# Antibody Fv design against a CENP-V/GFA domain-containing protein

The target was a CENP-V/GFA domain-containing protein, possibly a single domain of it. The binding site lay mostly on strands, with neighbouring loops and a short helical stretch.

Target sequence: MTTETYKGSCHCGAVRFEVRTALTPAGRCNCSLCRRKGALMTPMIDVADVKIVSGEESLTLYQFNTRTAKHYFCKHCGIYPFHQTRKAPNLWRANIGCLDGVDPYALEAGVADGASLSVLEDA

Starting Fv: VH: EVQLVQSGAEVKKPGESLKISCKGSGYYLDNYNMGWVRQMPGKGLEWMGDINLENSETYYSEKFKVQVTISADKSISTAYLQWSSLKASDTAMYYCARQSIGFLGLLRYWGQGTLVTVSS VL: DIVMTQTPLSLSVTPGQPASISCRSSQSLLDSKGKNLLHWYLQKPGQSPQLLIYEASDRYEGVPDRFSGSGSGTDFTLKISRVEAEDVGVYYCMQSLQRPYTFGQGTKVEIK

Binder residues carry H: (heavy) or L: (light) and are numbered sequentially along each chain; target residues have no prefix. The site mixed hydrophobic side chains (Val47, Ile52, Val53, Leu59, Leu61, Tyr72, Pro89) with charged ones (Asp49, Lys51, Glu56, Lys70).

All interfaces were computer models, and every effect on binding was predicted from them rather than measured. Each candidate was built on the reference, the best design so far, and compared with it.

## Candidate 1

Swapping L: tyrosine 54 to phenylalanine put the design far behind in the prediction. This framework tyrosine had only grazed Val53, yet without its hydroxyl no reliable complex was modelled. So light a contact did not explain the loss.

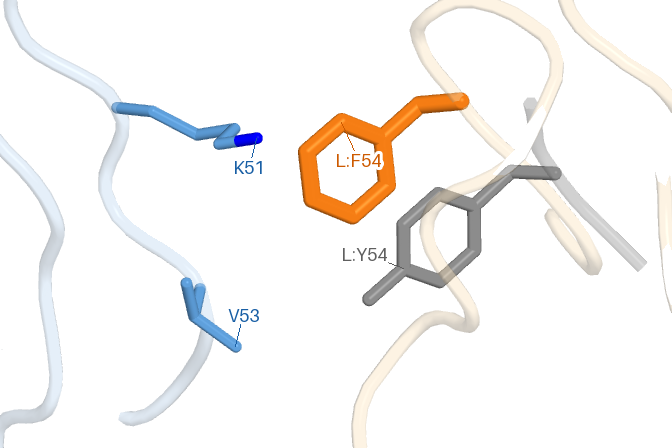
L: tyrosine 54 to phenylalanine near Lys51 and Val53, with the old side chain gray, the new one orange and target residues blue. Dashes in these pictures mark polar contacts in a single prediction; the discussion ignores those that don't recur across predictions.

## Candidate 2

H: tyrosine 27 to arginine, H: leucine 29 to tyrosine and H: isoleucine 101 to tryptophan together came out far behind, with no dependable pose. In CDR-H1, H:Tyr27 had brushed Glu56 and H:Leu29 had nestled among Ile52, Glu56, Leu59 and Tyr72. In CDR-H3, H:Ile101 had held Ile52 through packing and a backbone hydrogen bond. Two larger rings may have crowded that area.

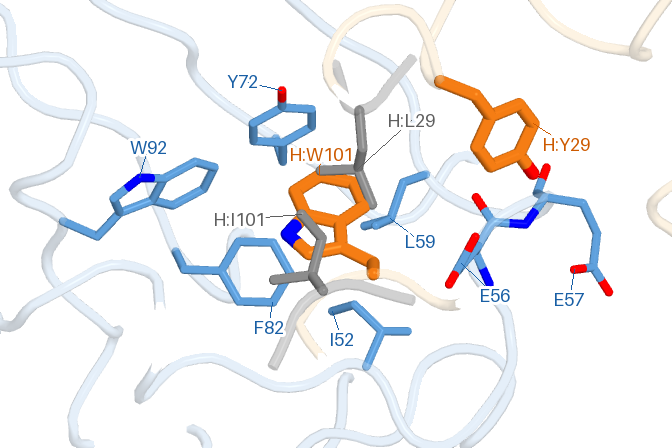
H: isoleucine 101 to tryptophan and H: leucine 29 to tyrosine around Ile52, Glu56, Leu59 and Tyr72.

## Candidate 3

With H: tyrosine 28 to valine, the design came out ahead in the prediction and became the reference. The CDR-H1 tyrosine had rested on Thr60 and Leu61; valine kept both and added Leu59 and Tyr72. A compact, branched side chain probably fitted this largely hydrophobic patch more closely.

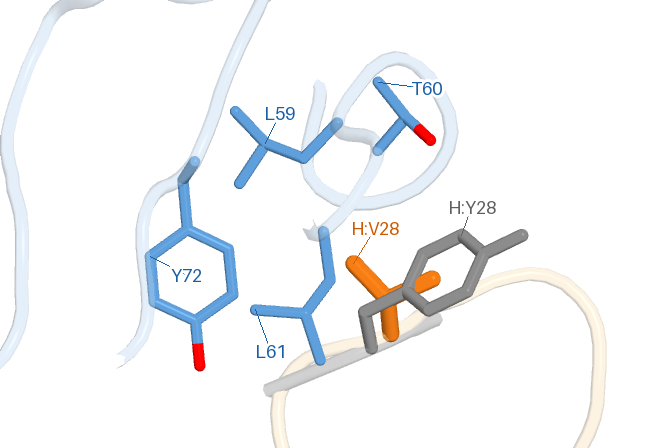
H: tyrosine 28 to valine beside Leu59, Thr60, Leu61 and Tyr72.

## Candidate 4

H: arginine 108 to lysine, in CDR-H3, came out about level and was not kept. Both positive side chains donated a hydrogen bond to the Val53 backbone. A new bond from H:Ser100 to Glu56 brought no evident advantage.

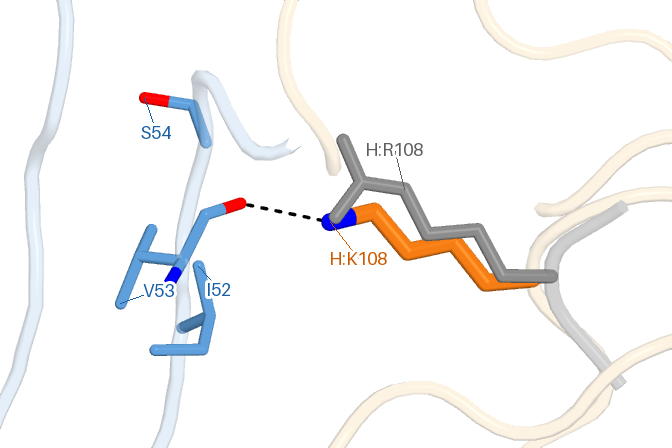
H: arginine 108 to lysine beside Ile52, Val53 and Ser54.

## Candidate 5

The prediction placed H: arginine 98 to glutamate with H: arginine 108 to glycine far behind. These CDR-H3 arginines had supplied a salt bridge to Glu56 and a hydrogen bond to the Val53 backbone, respectively. The candidate could not be placed reliably, plausibly because glutamate repelled Glu56 and glycine had no side chain to offer.

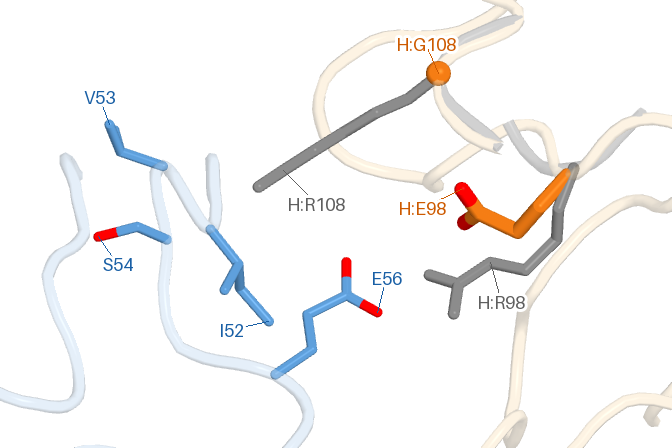
H: arginine 98 to glutamate and H: arginine 108 to glycine, overlaid on the reference pose near Val53 and Glu56.

## Candidate 6

H: valine 28 to threonine plus H: aspartate 30 to threonine came out behind. H:Thr28 hydrogen-bonded to the Leu59 backbone but packed only against Leu61, while H:Thr30 replaced a salt bridge to Lys70 with a hydrogen bond. Reduced hydrophobic packing was a plausible cause, though neither swap was isolated.

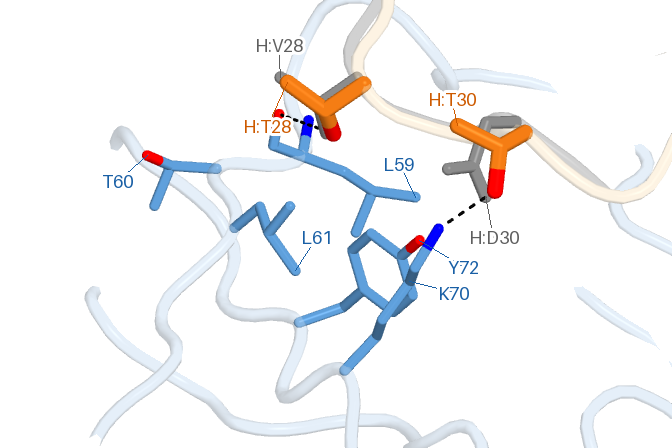
H: valine 28 to threonine and H: aspartate 30 to threonine near Leu59, Leu61 and Lys70.

## Candidate 7

Two CDR-H3 swaps, H: serine 100 to glycine and H: phenylalanine 103 to isoleucine, fell behind in the prediction. Serine's faint contact with Glu56 disappeared, while isoleucine lay against Lys51 as the ring had. A looser loop or a smaller packing surface may have been responsible.

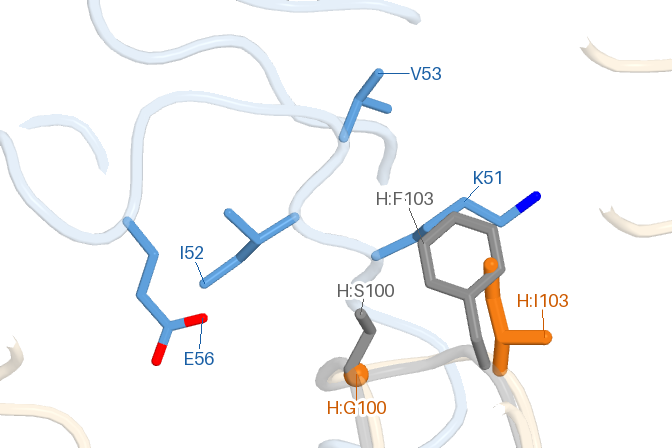
H: serine 100 to glycine and H: phenylalanine 103 to isoleucine near Lys51 and Glu56.

## Candidate 8

Combining H: valine 28 to tyrosine, H: aspartate 30 to serine and H: phenylalanine 103 to tyrosine left the design far behind. Position 28 lost Leu59 and Tyr72, and serine offered Lys70 only a neutral hydrogen bond. H:Tyr103 stayed against Lys51, and new packing between H:Ile101 and Val50 evidently did not compensate.

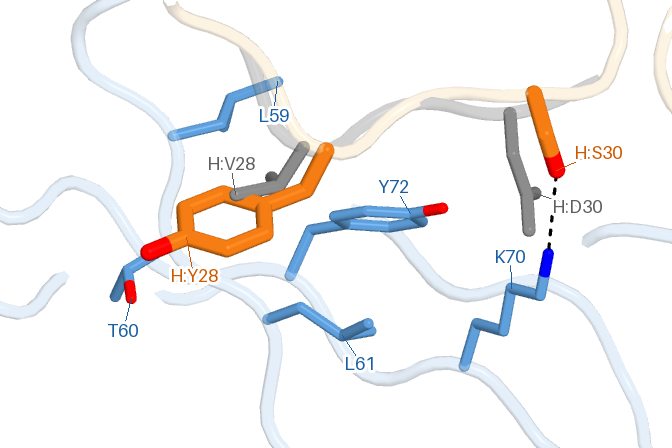
H: valine 28 to tyrosine and H: aspartate 30 to serine near Leu59, Lys70 and Tyr72.

## Candidate 9

H: glycine 102 to aspartate with L: lysine 35 to glutamine came out far behind, yielding no convincing complex. The CDR-H3 glycine had skimmed Val47, Ala48, Val50 and Lys51, where a charged side chain may not have fitted. Any benefit from removing the CDR-L1 positive charge near Lys51 was hidden.

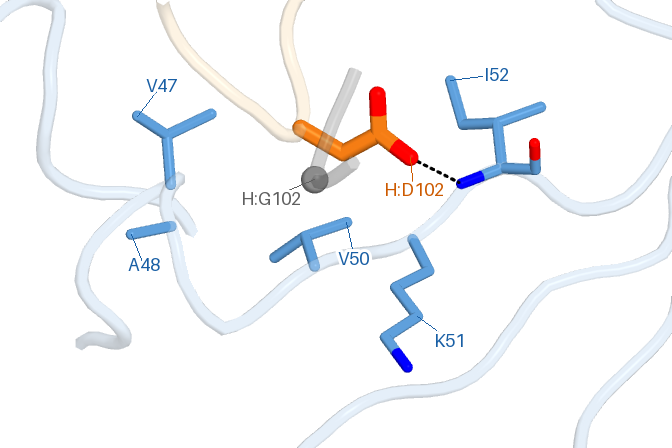
H: glycine 102 to aspartate beside Val47, Ala48, Val50 and Lys51.

## Candidate 10

Pairing H: tyrosine 27 to arginine with H: phenylalanine 103 to methionine sent the design far behind, without a trustworthy pose. Flexible chains replaced rings that had brushed Glu56 and leaned on Lys51. Candidate 2 shared the arginine, making it a suspect, although the tyrosine's slight contact did not show why.

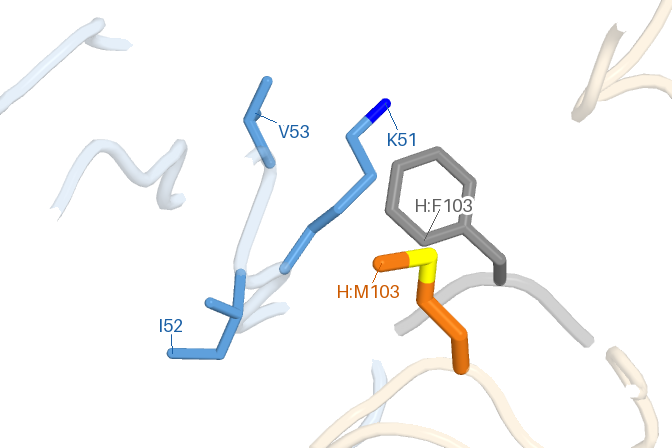
H: phenylalanine 103 to methionine beside Lys51, Ile52 and Val53.

## Candidate 11

On its own, H: valine 28 to phenylalanine came out behind in the prediction. Like tyrosine, it reached Thr60 and Leu61 but missed Leu59 and Tyr72. This suggested that ring bulk, more than the hydroxyl, had been tyrosine's drawback.

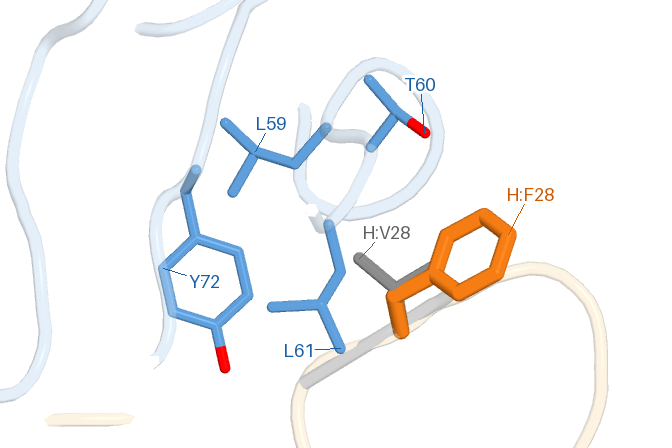
H: valine 28 to phenylalanine beside Leu59, Thr60, Leu61 and Tyr72.

## Candidate 12

H: tyrosine 109 to lysine, L: lysine 35 to tyrosine and L: glutamate 55 to tyrosine finished far behind, and the pose became uncertain. H:Tyr109 had only grazed Glu56, while both light-chain residues had sat by Lys51. Losing the salt bridge from L:Glu55 in CDR-L2 to that lysine was one plausible cause.

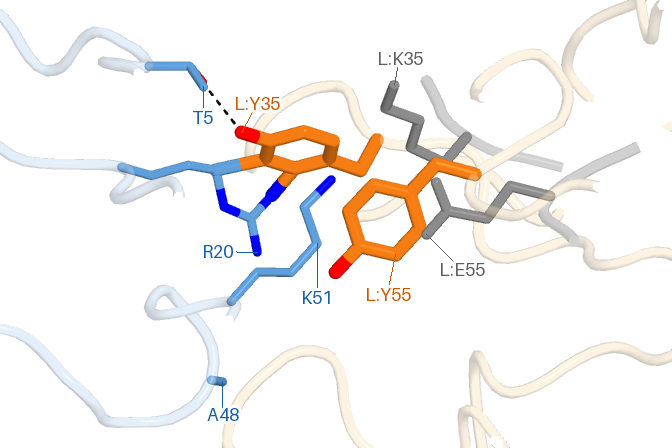
L: lysine 35 to tyrosine and L: glutamate 55 to tyrosine near Thr5, Arg20, Ala48 and Lys51.

## Candidate 13

The prediction put H: valine 28 to tyrosine with H: arginine 108 to lysine behind. Lysine preserved the bond to the Val53 backbone, but tyrosine again gave up Leu59 and Tyr72. Since lysine alone had been about level, position 28 probably accounted for the loss.

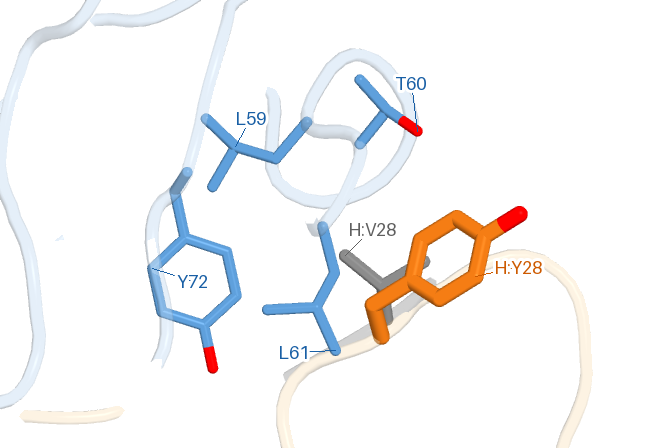
H: valine 28 to tyrosine near Leu59, Thr60, Leu61 and Tyr72.

## Candidate 14

H: arginine 108 to tryptophan with L: lysine 35 to tyrosine came out ahead, and both entered the reference. Tryptophan lay against Val53 instead of bonding to its backbone. Tyrosine lightly touched Thr5 and Lys51, removing a like charge beside the latter.

Elsewhere, H:Tyr27 packed against Glu56, H:Tyr109 hydrogen-bonded to it, and H:Ser100 bonded to the Ile52 backbone. Hydrophobic burial, reduced repulsion and these adjustments could all have contributed.

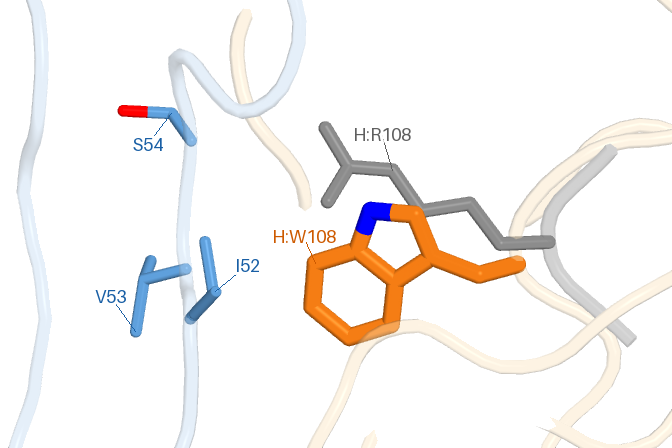
H: arginine 108 to tryptophan beside Ile52, Val53 and Ser54.

## Candidate 15

Together, H: aspartate 30 to threonine, H: asparagine 31 to phenylalanine and H: leucine 106 to valine moved ahead in the prediction and were carried forward. The CDR-H1 asparagine had scarcely reached Gln84 and Pro89, whereas phenylalanine covered the loop residues Val47, Pro89 and Asn90.

H:Thr30 hydrogen-bonded to Lys70, position 106 still made no lasting contact, and L:Tyr35 settled against Lys51. The added packing may have outweighed the lost salt bridge at position 30.

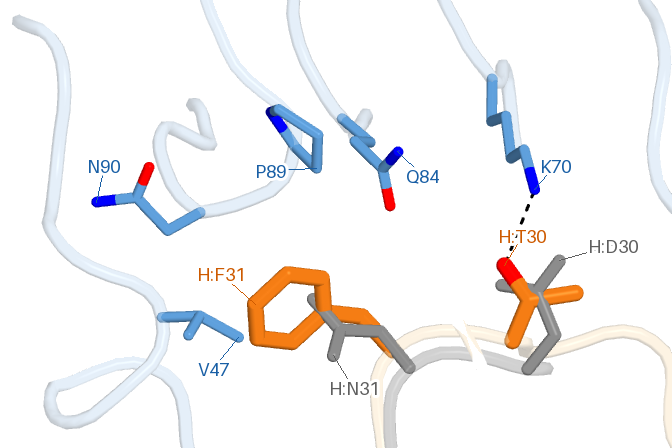
H: asparagine 31 to phenylalanine and H: aspartate 30 to threonine near Val47, Lys70, Pro89 and Asn90.

## Candidate 16

H: serine 100 to glycine with H: isoleucine 101 to proline came out far behind. Proline, which lacks a backbone NH, still packed against Ile52, but both positions lost their hydrogen bonds to its backbone. H:Leu29 shifted from Leu59 to Ile52, L:Tyr35 lost its packing on Lys51, and H:Glu54 gained a bond to Gln84. Adjacent glycine and proline may have reshaped CDR-H3.

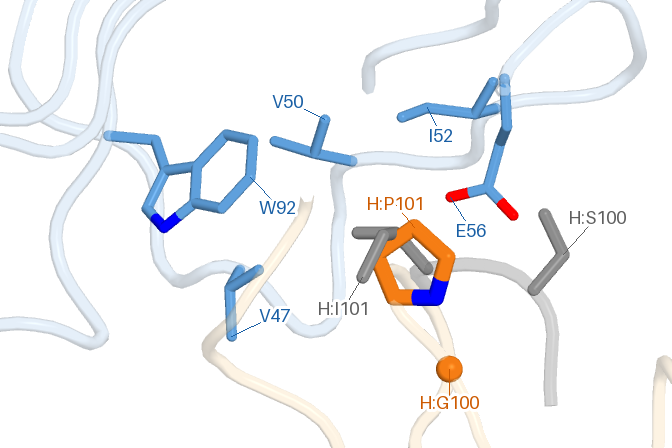
H: serine 100 to glycine and H: isoleucine 101 to proline near Val47, Val50, Ile52 and Glu56.

## Candidate 17

H: glutamine 99 to serine with H: isoleucine 101 to proline came out ahead and became the reference. Position 99 made no stable target contact before or after. Proline rested on Ile52, H:Gly102 gained a backbone hydrogen bond with Val47, H:Leu29 packed against Ile52, and H:Val2 met Glu56.

Both bonds to the Ile52 backbone vanished here too, so their loss alone could not explain candidate 16. Proline's effect apparently depended on its neighbours, perhaps through loop shape.

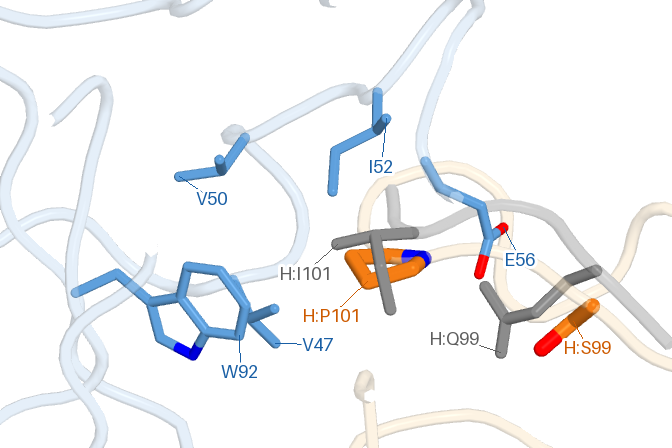
H: glutamine 99 to serine and H: isoleucine 101 to proline near Val47, Val50, Ile52 and Glu56.

## Final design and target preferences

Candidate 17 was the best overall, far ahead of the start in the prediction. It carried the swaps from candidates 3, 14, 15 and 17.

Final Fv: VH: EVQLVQSGAEVKKPGESLKISCKGSGYVLTFYNMGWVRQMPGKGLEWMGDINLENSETYYSEKFKVQVTISADKSISTAYLQWSSLKASDTAMYYCARSSPGFLGVLWYWGQGTLVTVSS VL: DIVMTQTPLSLSVTPGQPASISCRSSQSLLDSKGYNLLHWYLQKPGQSPQLLIYEASDRYEGVPDRFSGSGSGTDFTLKISRVEAEDVGVYYCMQSLQRPYTFGQGTKVEIK

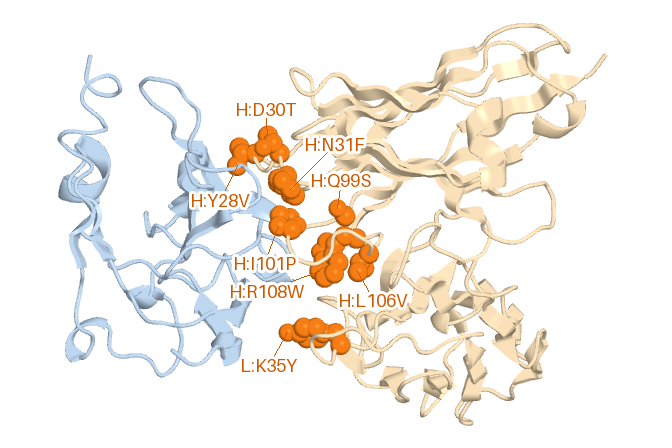
The final complex, with the target pale blue, the binder pale orange and side chains changed from the start as orange spheres.

The predictions most clearly favored a compact hydrophobic residue, H:Val28, against Leu59, Thr60, Leu61 and Tyr72. Further packing came from H:Leu29 and H:Pro101 on Ile52, H:Phe103 on Lys51, and H:Phe31 on Val47, Pro89 and Asn90. H:Phe31, H:Pro101, H:Trp108 and L:Tyr35 were favored only within combinations, and the last two were not among the final model's main contacts.

Complementary charges completed the modelled interface: H:Arg98 with Glu56, H:Glu54 with Lys70, L:Glu55 with Lys51, L:Lys33 with Asp49 and L:Glu61 with Arg16. Hydrogen bonds linked H:Thr30 to Lys70, H:Tyr109 to Glu56, and the H:Gly102 backbone to Val47 and Val50.

The predictions argued directly against phenylalanine or tyrosine in place of H:Val28, and against removing the L:Tyr54 hydroxyl. Less certainly, because these swaps came in groups, they disfavored arginine at H:27, glycine at H:100, large rings at H:29 and H:101, aspartate at H:102, and replacing H:Arg98, H:Phe103 or L:Glu55.